The target, a divergent 4Fe-4S mono-cluster domain-containing protein from bacteria: MARRRQSYESDDIIVTFDPDVCIHSGVCVMGLPDVFDIKRKRWIRPELQSGDVVAAQVMRCPSGALQFVRKPKQD

The starting binder, a nanobody (numbered sequentially rather than by an antibody scheme): QVQLQESGGGLVQPGGSLRLSCAASGFTLSNSVLSWVRQAPGEGREWVSYIDTVIDYTYYARSVKGRFTIARDNVKNTLYLLMDSLKSDDTAVYYCARRGYDVETEESVVHWGQGTQVTVSS

In silico complex, binder last:
Amino acid sequence: MARRRQSYESDDIIVTFDPDVCIHSGVCVMGLPDVFDIKRKRWIRPELQSGDVVAAQVMRCPSGALQFVRKPKQD
Amino acid sequence: QVQLQESGGGLVQPGGSLRLSCAASGFTLSNSVLSWVRQAPGEGREWVSYIDTVIDYTYYARSVKGRFTIARDNVKNTLYLLMDSLKSDDTAVYYCARRGYDVETEESVVHWGQGTQVTVSS
């Protein structure tokens, strides 16, 4: 049964999580324990680090269960 | 353009060995998160192994640990999966995958190869 995707937003970045794609590896989020904390109801808080730092951590997750979209800086 | 091309699949007997290759273009293997993913007919995708080349971290699924080895050759820009002690349960299409970023959409993505068939005949 498909579970709903979750979305978490800051000023810089939107992080999404798809529980159906998760490979049971928590190692990819352990580098930012403040941002990713499974003990919280809102377990991803991307506002606690810059969008660049959050994006870099999400890029270390191989399966794409964690994804991000950068919010425009209108470069 | 990012491209991934797998090769090296084929038919092998149980207990046999294969080396899969993933030739990469449009990026260098350094500073990449790269995976081998397999999918048997009617099954979901299984991440068998990945490497984070920034920190030299490797991961193996429990089902393949001790039998499979992920490796890379930065000169040839090629990722490998060395498979030993193959079993019928290892029969699948094997894909190379890369964690990427699409600058036009500003989104993280996963880039996929076309896959190579591995068949372990019992």
């Amino acid at each position: 049964m498909a579970r709903r995707r979750q979305s978490y937003e800051s000023d810089d970045i939107i992080v999404t999580f798809d529980p159906d794609v998760c490979i049971h590896s928590g190692v990819c989020v352990m580098g930012l324990p403040d941002v990713f904390d499974i003990k919280r109801k809102r377990w991803i808080r991307p506002e606690l680090q810059s969008g660049d730092v959050v994006a870099a951590q999400v890029m270390r997750c191989p399966s794409g269960a964690l994804q991000f979209v950068r919010k425009p800086k209108q470069d | 353009q990012v491209q991934l091309q797998e090769s090296g699949g084929g038919l092998v007997q149980p207990g046999g060995s294969l080396r899969l290759s993933c030739a990469a273009s449009g990026f260098t293997l350094s500073n990449s998160v790269l995976s081998w993913v397999r999918q048997a007919p009617g099954e979901g995708r299984e991440w068998v192994s990945y490497i984070d080349t920034v920190i030299d971290y490797t991961y193996y699924a429990r089902s393949v640990k001790g039998r499979f080895t992920i490796a890379r050759d930065n000169v040839k820009n090629t990722l490998y999966l060395l498979m030993d002690s193959l079993k019928s349960d290892d029969t699948a299409v094997y894909y190379c995958a890369r964690r990427g970023y699409d600058v036009e959409t500003e989104e993280s993505v996963v880039h996929w190869g076309q896959g190579t068939q591995v068949t372990v005949s019992s």

The site centered on the target's helical residues Val58 to Arg60, the Cys61 to Gly64 loop and the Leu66 to Arg70 strand, with another loop around Ile23 to Val27 nearby. The nanobody's Val33, Trp47 and Tyr50 gathered around target Pro62, and its Asp52 formed a salt bridge with target Arg60. In CDR3, Arg99 hydrogen-bonded to the target's backbone, while Glu106 to Ser108 ran alongside the strand.

All structures and binding effects described here came from computation, not experiment. Each candidate was built on and compared with the baseline, the best design up to that point.

## Candidate 1: Ile55→Tyr

Ile55→Tyr, in CDR2, left predicted binding essentially unchanged and was not kept. Both side chains rested against target Arg60. An aromatic ring can pair well with arginine's flat, charged head, but here it offered no evident advantage.

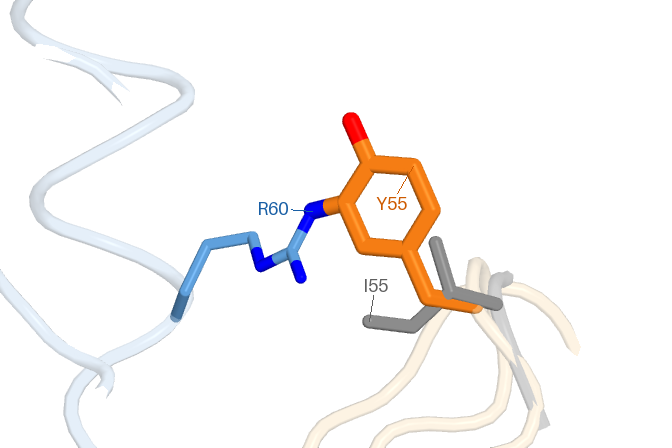
Ile55→Tyr beside target Arg60, with the old side chain in gray, the new one in orange and the target in blue. Here and below, any dashes link polar atoms that lie close in one sampled model; the description keeps to bonds found in a majority of the models.

## Candidate 2: Tyr57→Met, Arg99→Trp, Glu107→Met

Combining Tyr57→Met in CDR2 with Arg99→Trp and Glu107→Met in CDR3 was predicted to weaken binding greatly, and the set was dropped. No reliable bound structure emerged.

In the baseline, Tyr57 only grazed target Val27 and Glu107 lay against target Val69. Arg99 did more, hydrogen-bonding to target Gln67 and the backbone of Val58, Cys61 and Leu66. A bulky, neutral tryptophan could hardly reproduce that network, making it the likeliest cause, though it was not tested alone.

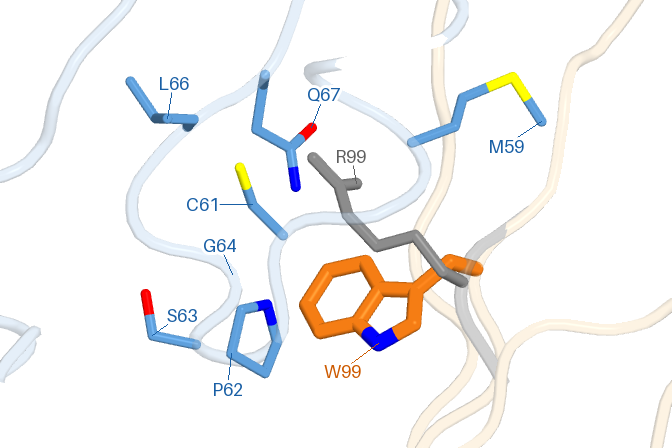
Arg99→Trp with target Met59, Cys61 to Gly64, Leu66 and Gln67.

## Candidate 3: Glu107→Arg, Val110→Ile

The CDR3 pair Glu107→Arg and Val110→Ile was computed to be favorable and became the baseline. Binder position 107 stayed against target Val69 despite the charge reversal. Val110 had only skimmed the target's Pro62 to Gly64 loop, whereas isoleucine, a carbon larger, settled against Ser63.

Elsewhere, binder Glu106 gained packing with target Arg70, and binder Arg99 lost its contact with target Pro62. A snugger fit or the altered charge may have helped, but the two cannot be separated.

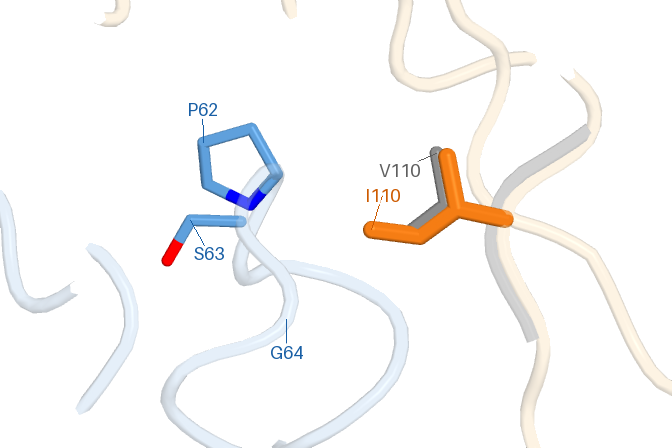
Val110→Ile beside target Pro62, Ser63 and Gly64.

## Candidate 4: Tyr101→Val, Ser108→Ile

Tyr101→Val and Ser108→Ile, both in CDR3, sharply weakened predicted binding and were discarded. The candidate could not be placed on the target with confidence.

Tyr101 had covered target Met59 and Phe68, a span probably too wide for valine. Ser108 had hydrogen-bonded to target Gln67 and the backbone of Phe68, and isoleucine replaced its hydroxyl with branched hydrocarbon. Either loss could have mattered.

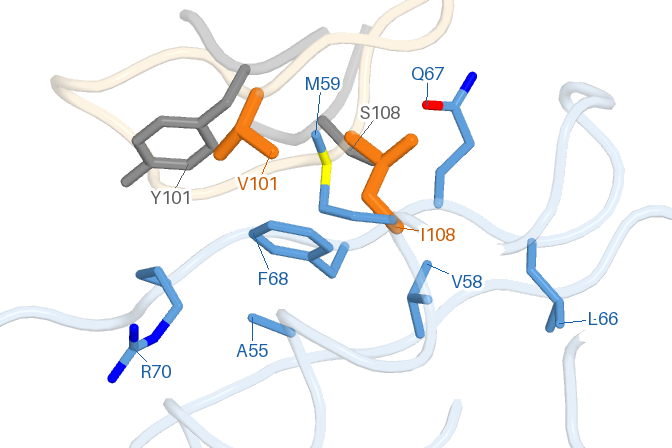
Tyr101→Val and Ser108→Ile, laid onto the baseline pose, near target Met59, Gln67 and Phe68.

## Candidate 5: Tyr57→Asn, Arg99→Lys, Arg107→Glu

Together, Tyr57→Asn, Arg99→Lys and the reversion Arg107→Glu were computed to be about neutral, so the baseline stood. Lys99 kept arginine's hydrogen bonds to the target backbone at Cys61, Ser63 and Leu66, added Val58 and gave up Gln67.

Asn57 lost tyrosine's contact with target Val27, Glu107 still touched target Val69, and binder Trp47 and Tyr50 came away from target Ile23. Gains and losses may have canceled, or each may have been small.

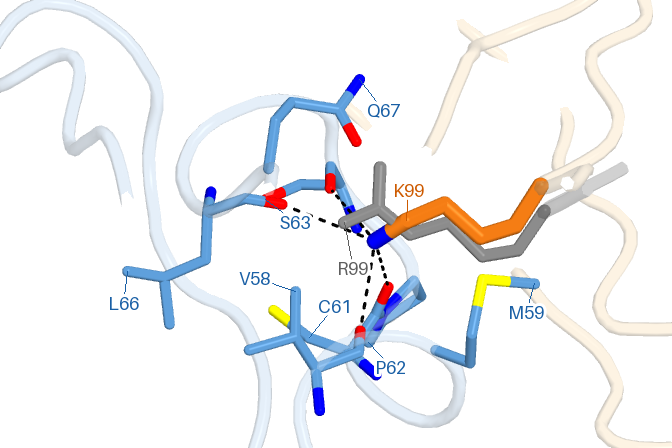
Arg99→Lys among target Val58, Met59, Cys61, Ser63, Leu66 and Gln67.

## Candidate 6: Tyr59→Phe, Ser108→Ile

Pairing Tyr59→Phe in CDR2 with Ser108→Ile was computed to be strongly unfavorable, and neither was kept. The modelled complex was unreliable.

Binder Tyr59 had merely brushed target Ile23 and lost only a hydroxyl, while Ser108 had been bonded to the target strand. With both Ile108 candidates faring badly, suspicion fell on that substitution, although neither isolated it.

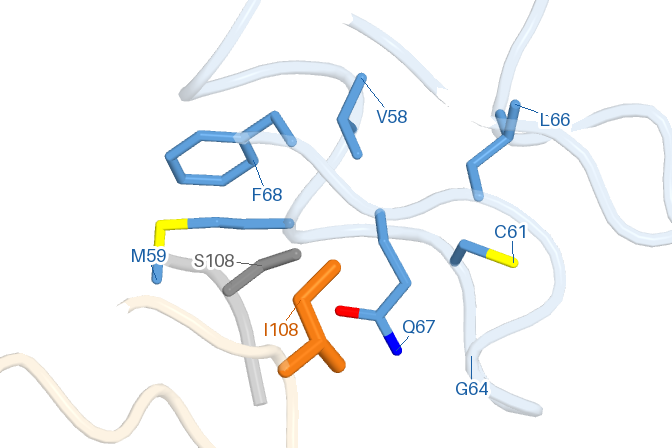
Ser108→Ile with nearby target residues, including Met59, Leu66, Gln67 and Phe68.

## Candidate 7: Ile55→Tyr

On the Arg107 and Ile110 baseline, Ile55→Tyr made no appreciable difference to predicted binding and was left out. Here Ile55 had no consistent contact with the target, while tyrosine reached target Arg60. That added contact apparently contributed little.

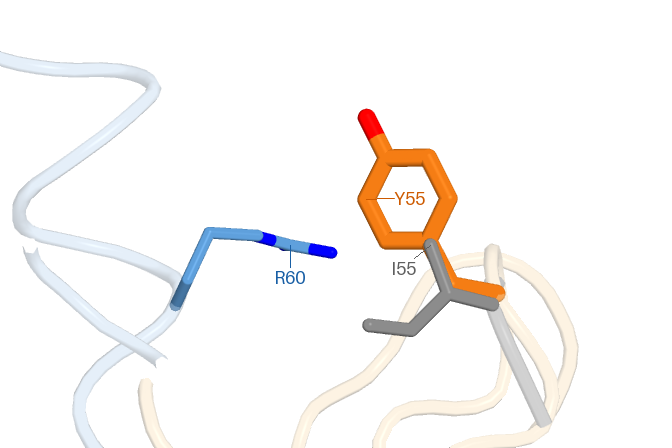
Ile55→Tyr next to target Arg60.

## Candidate 8: Ser108→Asp

On its own, Ser108→Asp was predicted to weaken binding, so serine stayed. Aspartate still lay against target Gln67 and Phe68 and kept a hydrogen bond to the latter's backbone. However, the backbone-to-backbone pairing with Phe68 disappeared, and Gln67 lost its hydrogen bonds to binder positions 108 and 99.

A larger, charged side chain seemed to fit poorly where the two chains ran so close.

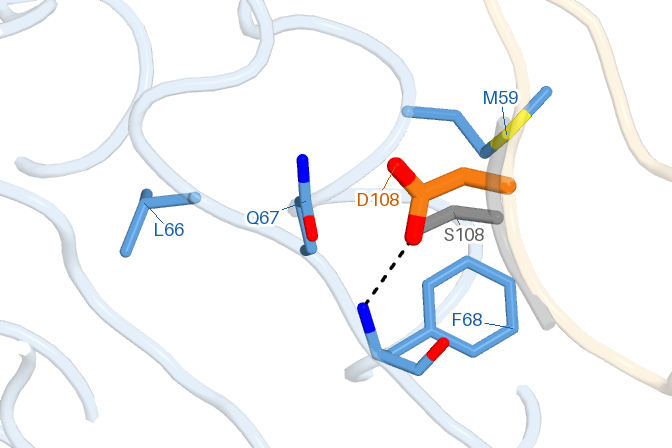
Ser108→Asp beside target Met59, Leu66, Gln67 and Phe68.

## Candidate 9: Val33→Lys, Arg99→Gln

Val33→Lys in CDR1, together with Arg99→Gln, was computed to be unfavorable and was set aside. The nanobody shifted on the target. Lys33 met target Met59 instead of Arg60 and Pro62, and Gln99 bonded to target Gln67 but no longer to the backbone.

Binder Trp47 and Ile110 found new partners, but the losses included the salt bridge from binder Asp52 to target Arg60. Lysine may have been repelled by that arginine, and neutral glutamine may have held backbone carbonyls less well than a positive side chain.

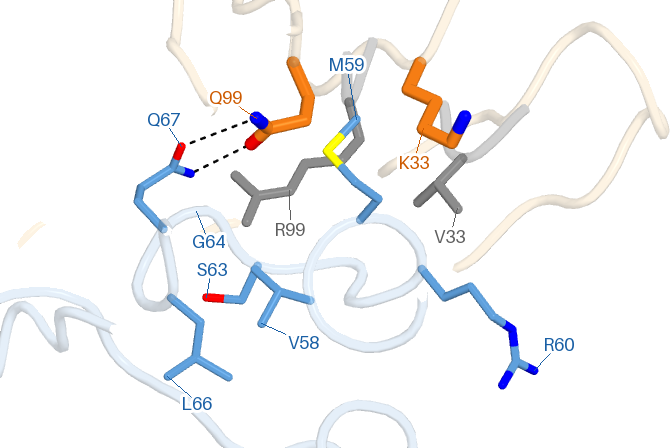
Val33→Lys and Arg99→Gln with target Val58 to Arg60, Ser63, Gly64, Leu66 and Gln67.

## Candidate 10: Tyr101→Phe

With Tyr101→Phe, predicted binding stayed about level, and the baseline kept its tyrosine. Phenylalanine preserved the packing against target Met59 and Phe68 and also touched Arg70. This suggested that the ring did the work at this position and the hydroxyl was dispensable.

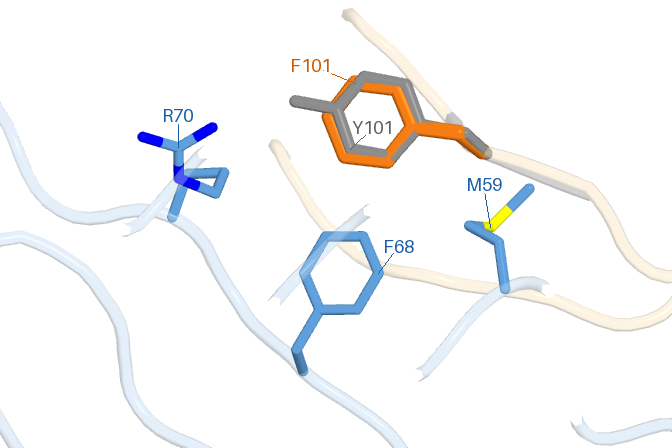
Tyr101→Phe beside target Met59, Phe68 and Arg70.

## Candidate 11: Tyr50→Met, Arg107→Phe

Tyr50→Met in CDR2 plus Arg107→Phe was predicted to weaken binding severely. The candidate gave no dependable pose and went no further.

Tyr50 had touched target Ile23, Ser25 and Pro62 and hydrogen-bonded to Ser25, bridging two loops in a way flexible methionine might not. Phe107, meanwhile, removed a charge beside target Val69. The damage could have come from either or both.

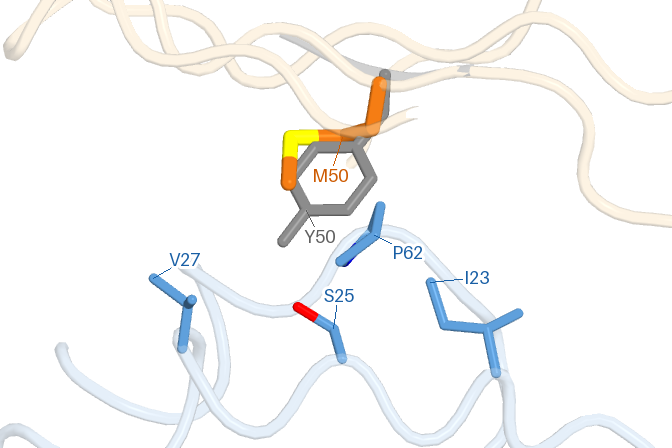
Tyr50→Met, laid onto the baseline pose, with target Ile23, Ser25, Val27 and Pro62.

## Candidate 12: Gly100→Arg, Tyr101→Phe, Glu106→Val

The CDR3 substitutions Gly100→Arg, Tyr101→Phe and Glu106→Val were computed to be highly unfavorable and were rejected. How this candidate would sit on the target was unclear.

Phe101 had been neutral alone, which pointed toward the other changes. Gly100 lay just within reach of target Met59, where arginine might crowd the interface or distort the loop. Valine might also have disturbed Glu106's packing and backbone pairing with target Arg70.

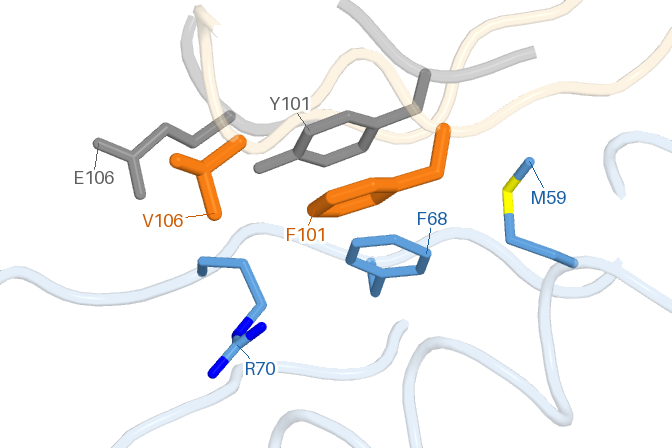
Tyr101→Phe and Glu106→Val, laid onto the baseline pose, near target Met59, Phe68 and Arg70.

## Candidate 13: Arg99→Lys

By itself, Arg99→Lys was predicted to strengthen binding, and it joined the baseline. Lysine again traded the bond to target Gln67 for one to the Val58 backbone, while retaining those to Cys61, Ser63 and Leu66 and packing against Met59. Its compact ammonium group probably suited this cluster of carbonyls better than arginine's broad head.

At the other target loop, binder Trp47 and Tyr50 left Ile23, but Trp47 and Tyr59 met target His24, and Tyr57 hydrogen-bonded to target Ser25. In candidate 5, Asn57, Glu107 or both had apparently masked lysine's benefit.

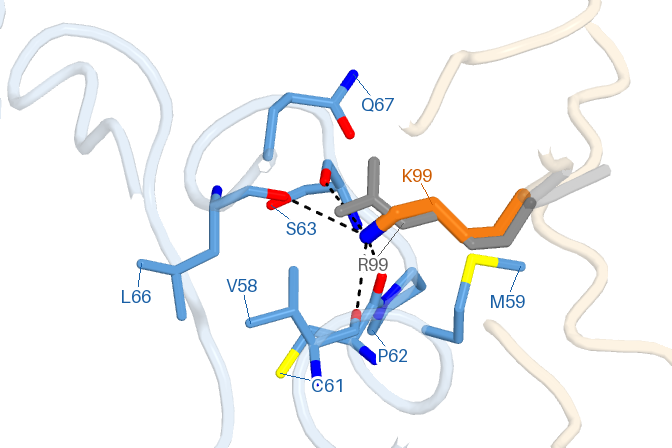
Arg99→Lys with target Val58, Met59, Cys61 to Ser63, Leu66 and Gln67.

## Candidate 14: Tyr59→Ile, Gly100→Ser

Tyr59→Ile with Gly100→Ser greatly weakened predicted binding, leaving the baseline in place. No convincing complex was obtained.

Isoleucine removed the ring that had rested on target His24. Gly100 made only glancing contact with target Met59, but glycine allows backbone shapes that other residues resist. Such a role would fit candidate 12 too, though neither candidate changed the glycine alone.

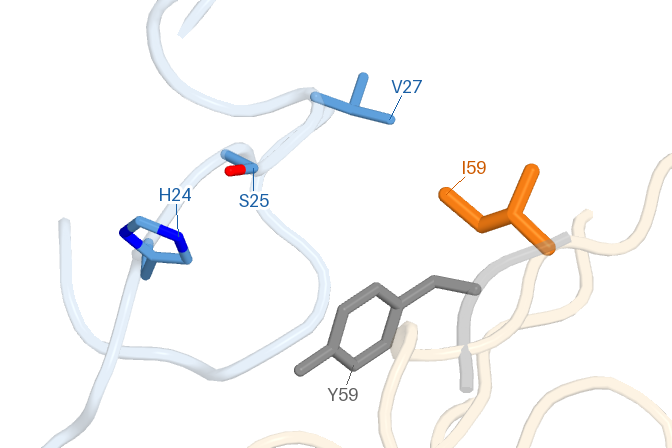
Tyr59→Ile near target His24, Ser25 and Val27.

## Candidate 15: Ser108→Thr

Ser108→Thr was computed to be strongly unfavorable and was not adopted. Its placement on the target was too uncertain to read contacts from.

Threonine retained a hydroxyl that could in principle bond to target Gln67 and Phe68, adding just a methyl group. The size of the penalty suggested very little spare room, especially for branching, consistent with the aspartate and isoleucine results.

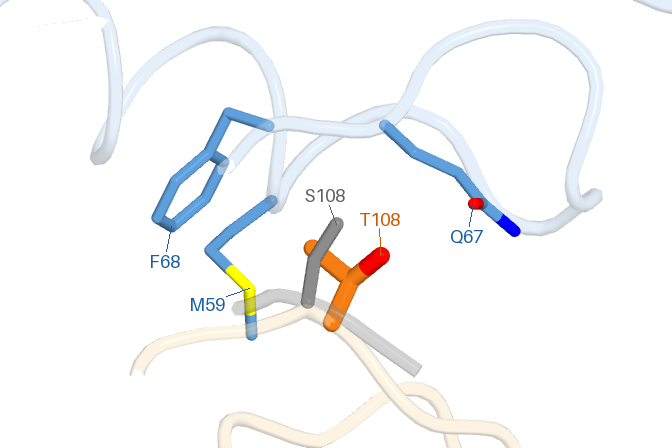
Ser108→Thr beside target Met59, Gln67 and Phe68.

## Candidate 16: Ser30→Asn, Val103→Glu, Glu106→Leu

Ser30→Asn in CDR1, with Val103→Glu and Glu106→Leu in CDR3, was predicted to strengthen binding, and all three were kept. Binder positions 30 and 103 had no stable target contact before or after.

Leu106 preserved the backbone pairing and packing with target Arg70 and extended to Pro72, a natural partner for a nonpolar side chain. Binder Tyr101 also gained contact with target Arg70. Leucine offered the most visible explanation, but the other substitutions could have acted through charge or loop shape.

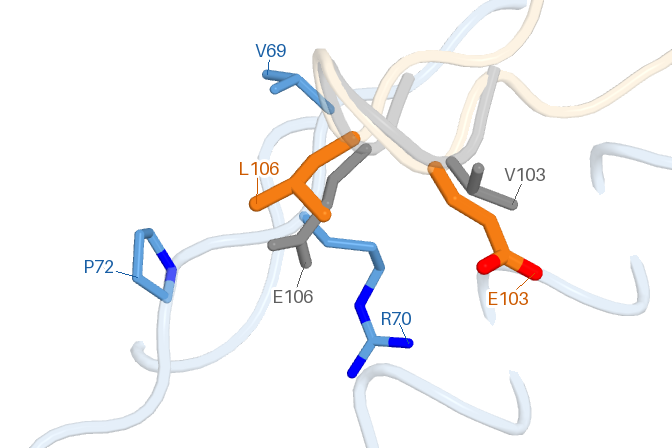
Glu106→Leu and Val103→Glu with target Val69, Arg70 and Pro72.

## The resulting design

Candidate 16 was the best overall: QVQLQESGGGLVQPGGSLRLSCAASGFTLNNSVLSWVRQAPGEGREWVSYIDTVIDYTYYARSVKGRFTIARDNVKNTLYLLMDSLKSDDTAVYYCARKGYDEETLRSVIHWGQGTQVTVSS

It carried Ser30→Asn, Arg99→Lys, Val103→Glu, Glu106→Leu, Glu107→Arg and Val110→Ile. It was computed to be far more favorable than the starting nanobody, with moderate confidence in the modelled interface.

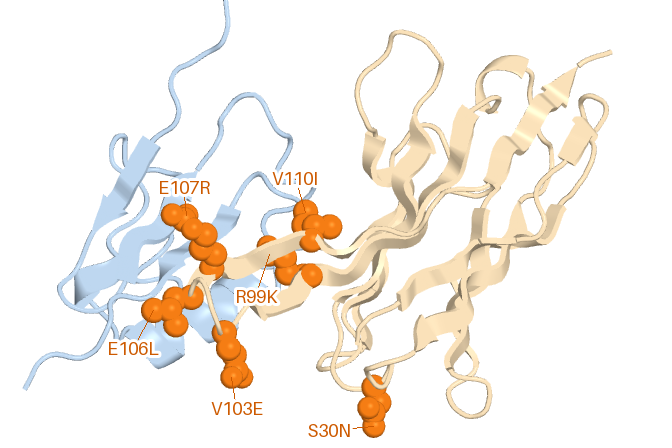
The whole complex, with the target in pale blue, the binder in pale orange and side chains that differ from the start as orange spheres.

## What this target wants from a binder

The predictions favored a positive side chain at binder position 99, lysine over arginine, aimed at the target's backbone carbonyls between Val58 and Leu66. They also favored close pairing of CDR3 with the target strand, with a small serine at 108. Around that core, the best design placed an aromatic ring at 101 against target Met59 and Phe68, leucine at 106 by target Pro72, arginine at 107 on target Val69 and isoleucine at 110 on target Ser63. The last three were supported only in combinations.

On the other side of the interface, the favored designs retained binder Val33, Trp47 and Tyr50 around target Pro62, acidic Asp52 opposite target Arg60, and Tyr57 and Tyr59 by the target's His24 to Val27 loop. A larger residue at binder position 55 brought no predicted gain.

The clearest thing to avoid was added bulk or charge at binder position 108. More tentatively, the predictions argued against a neutral residue at 99, lysine at 33, replacing Gly100, or removing the aromatic rings at 50, 59 and 101.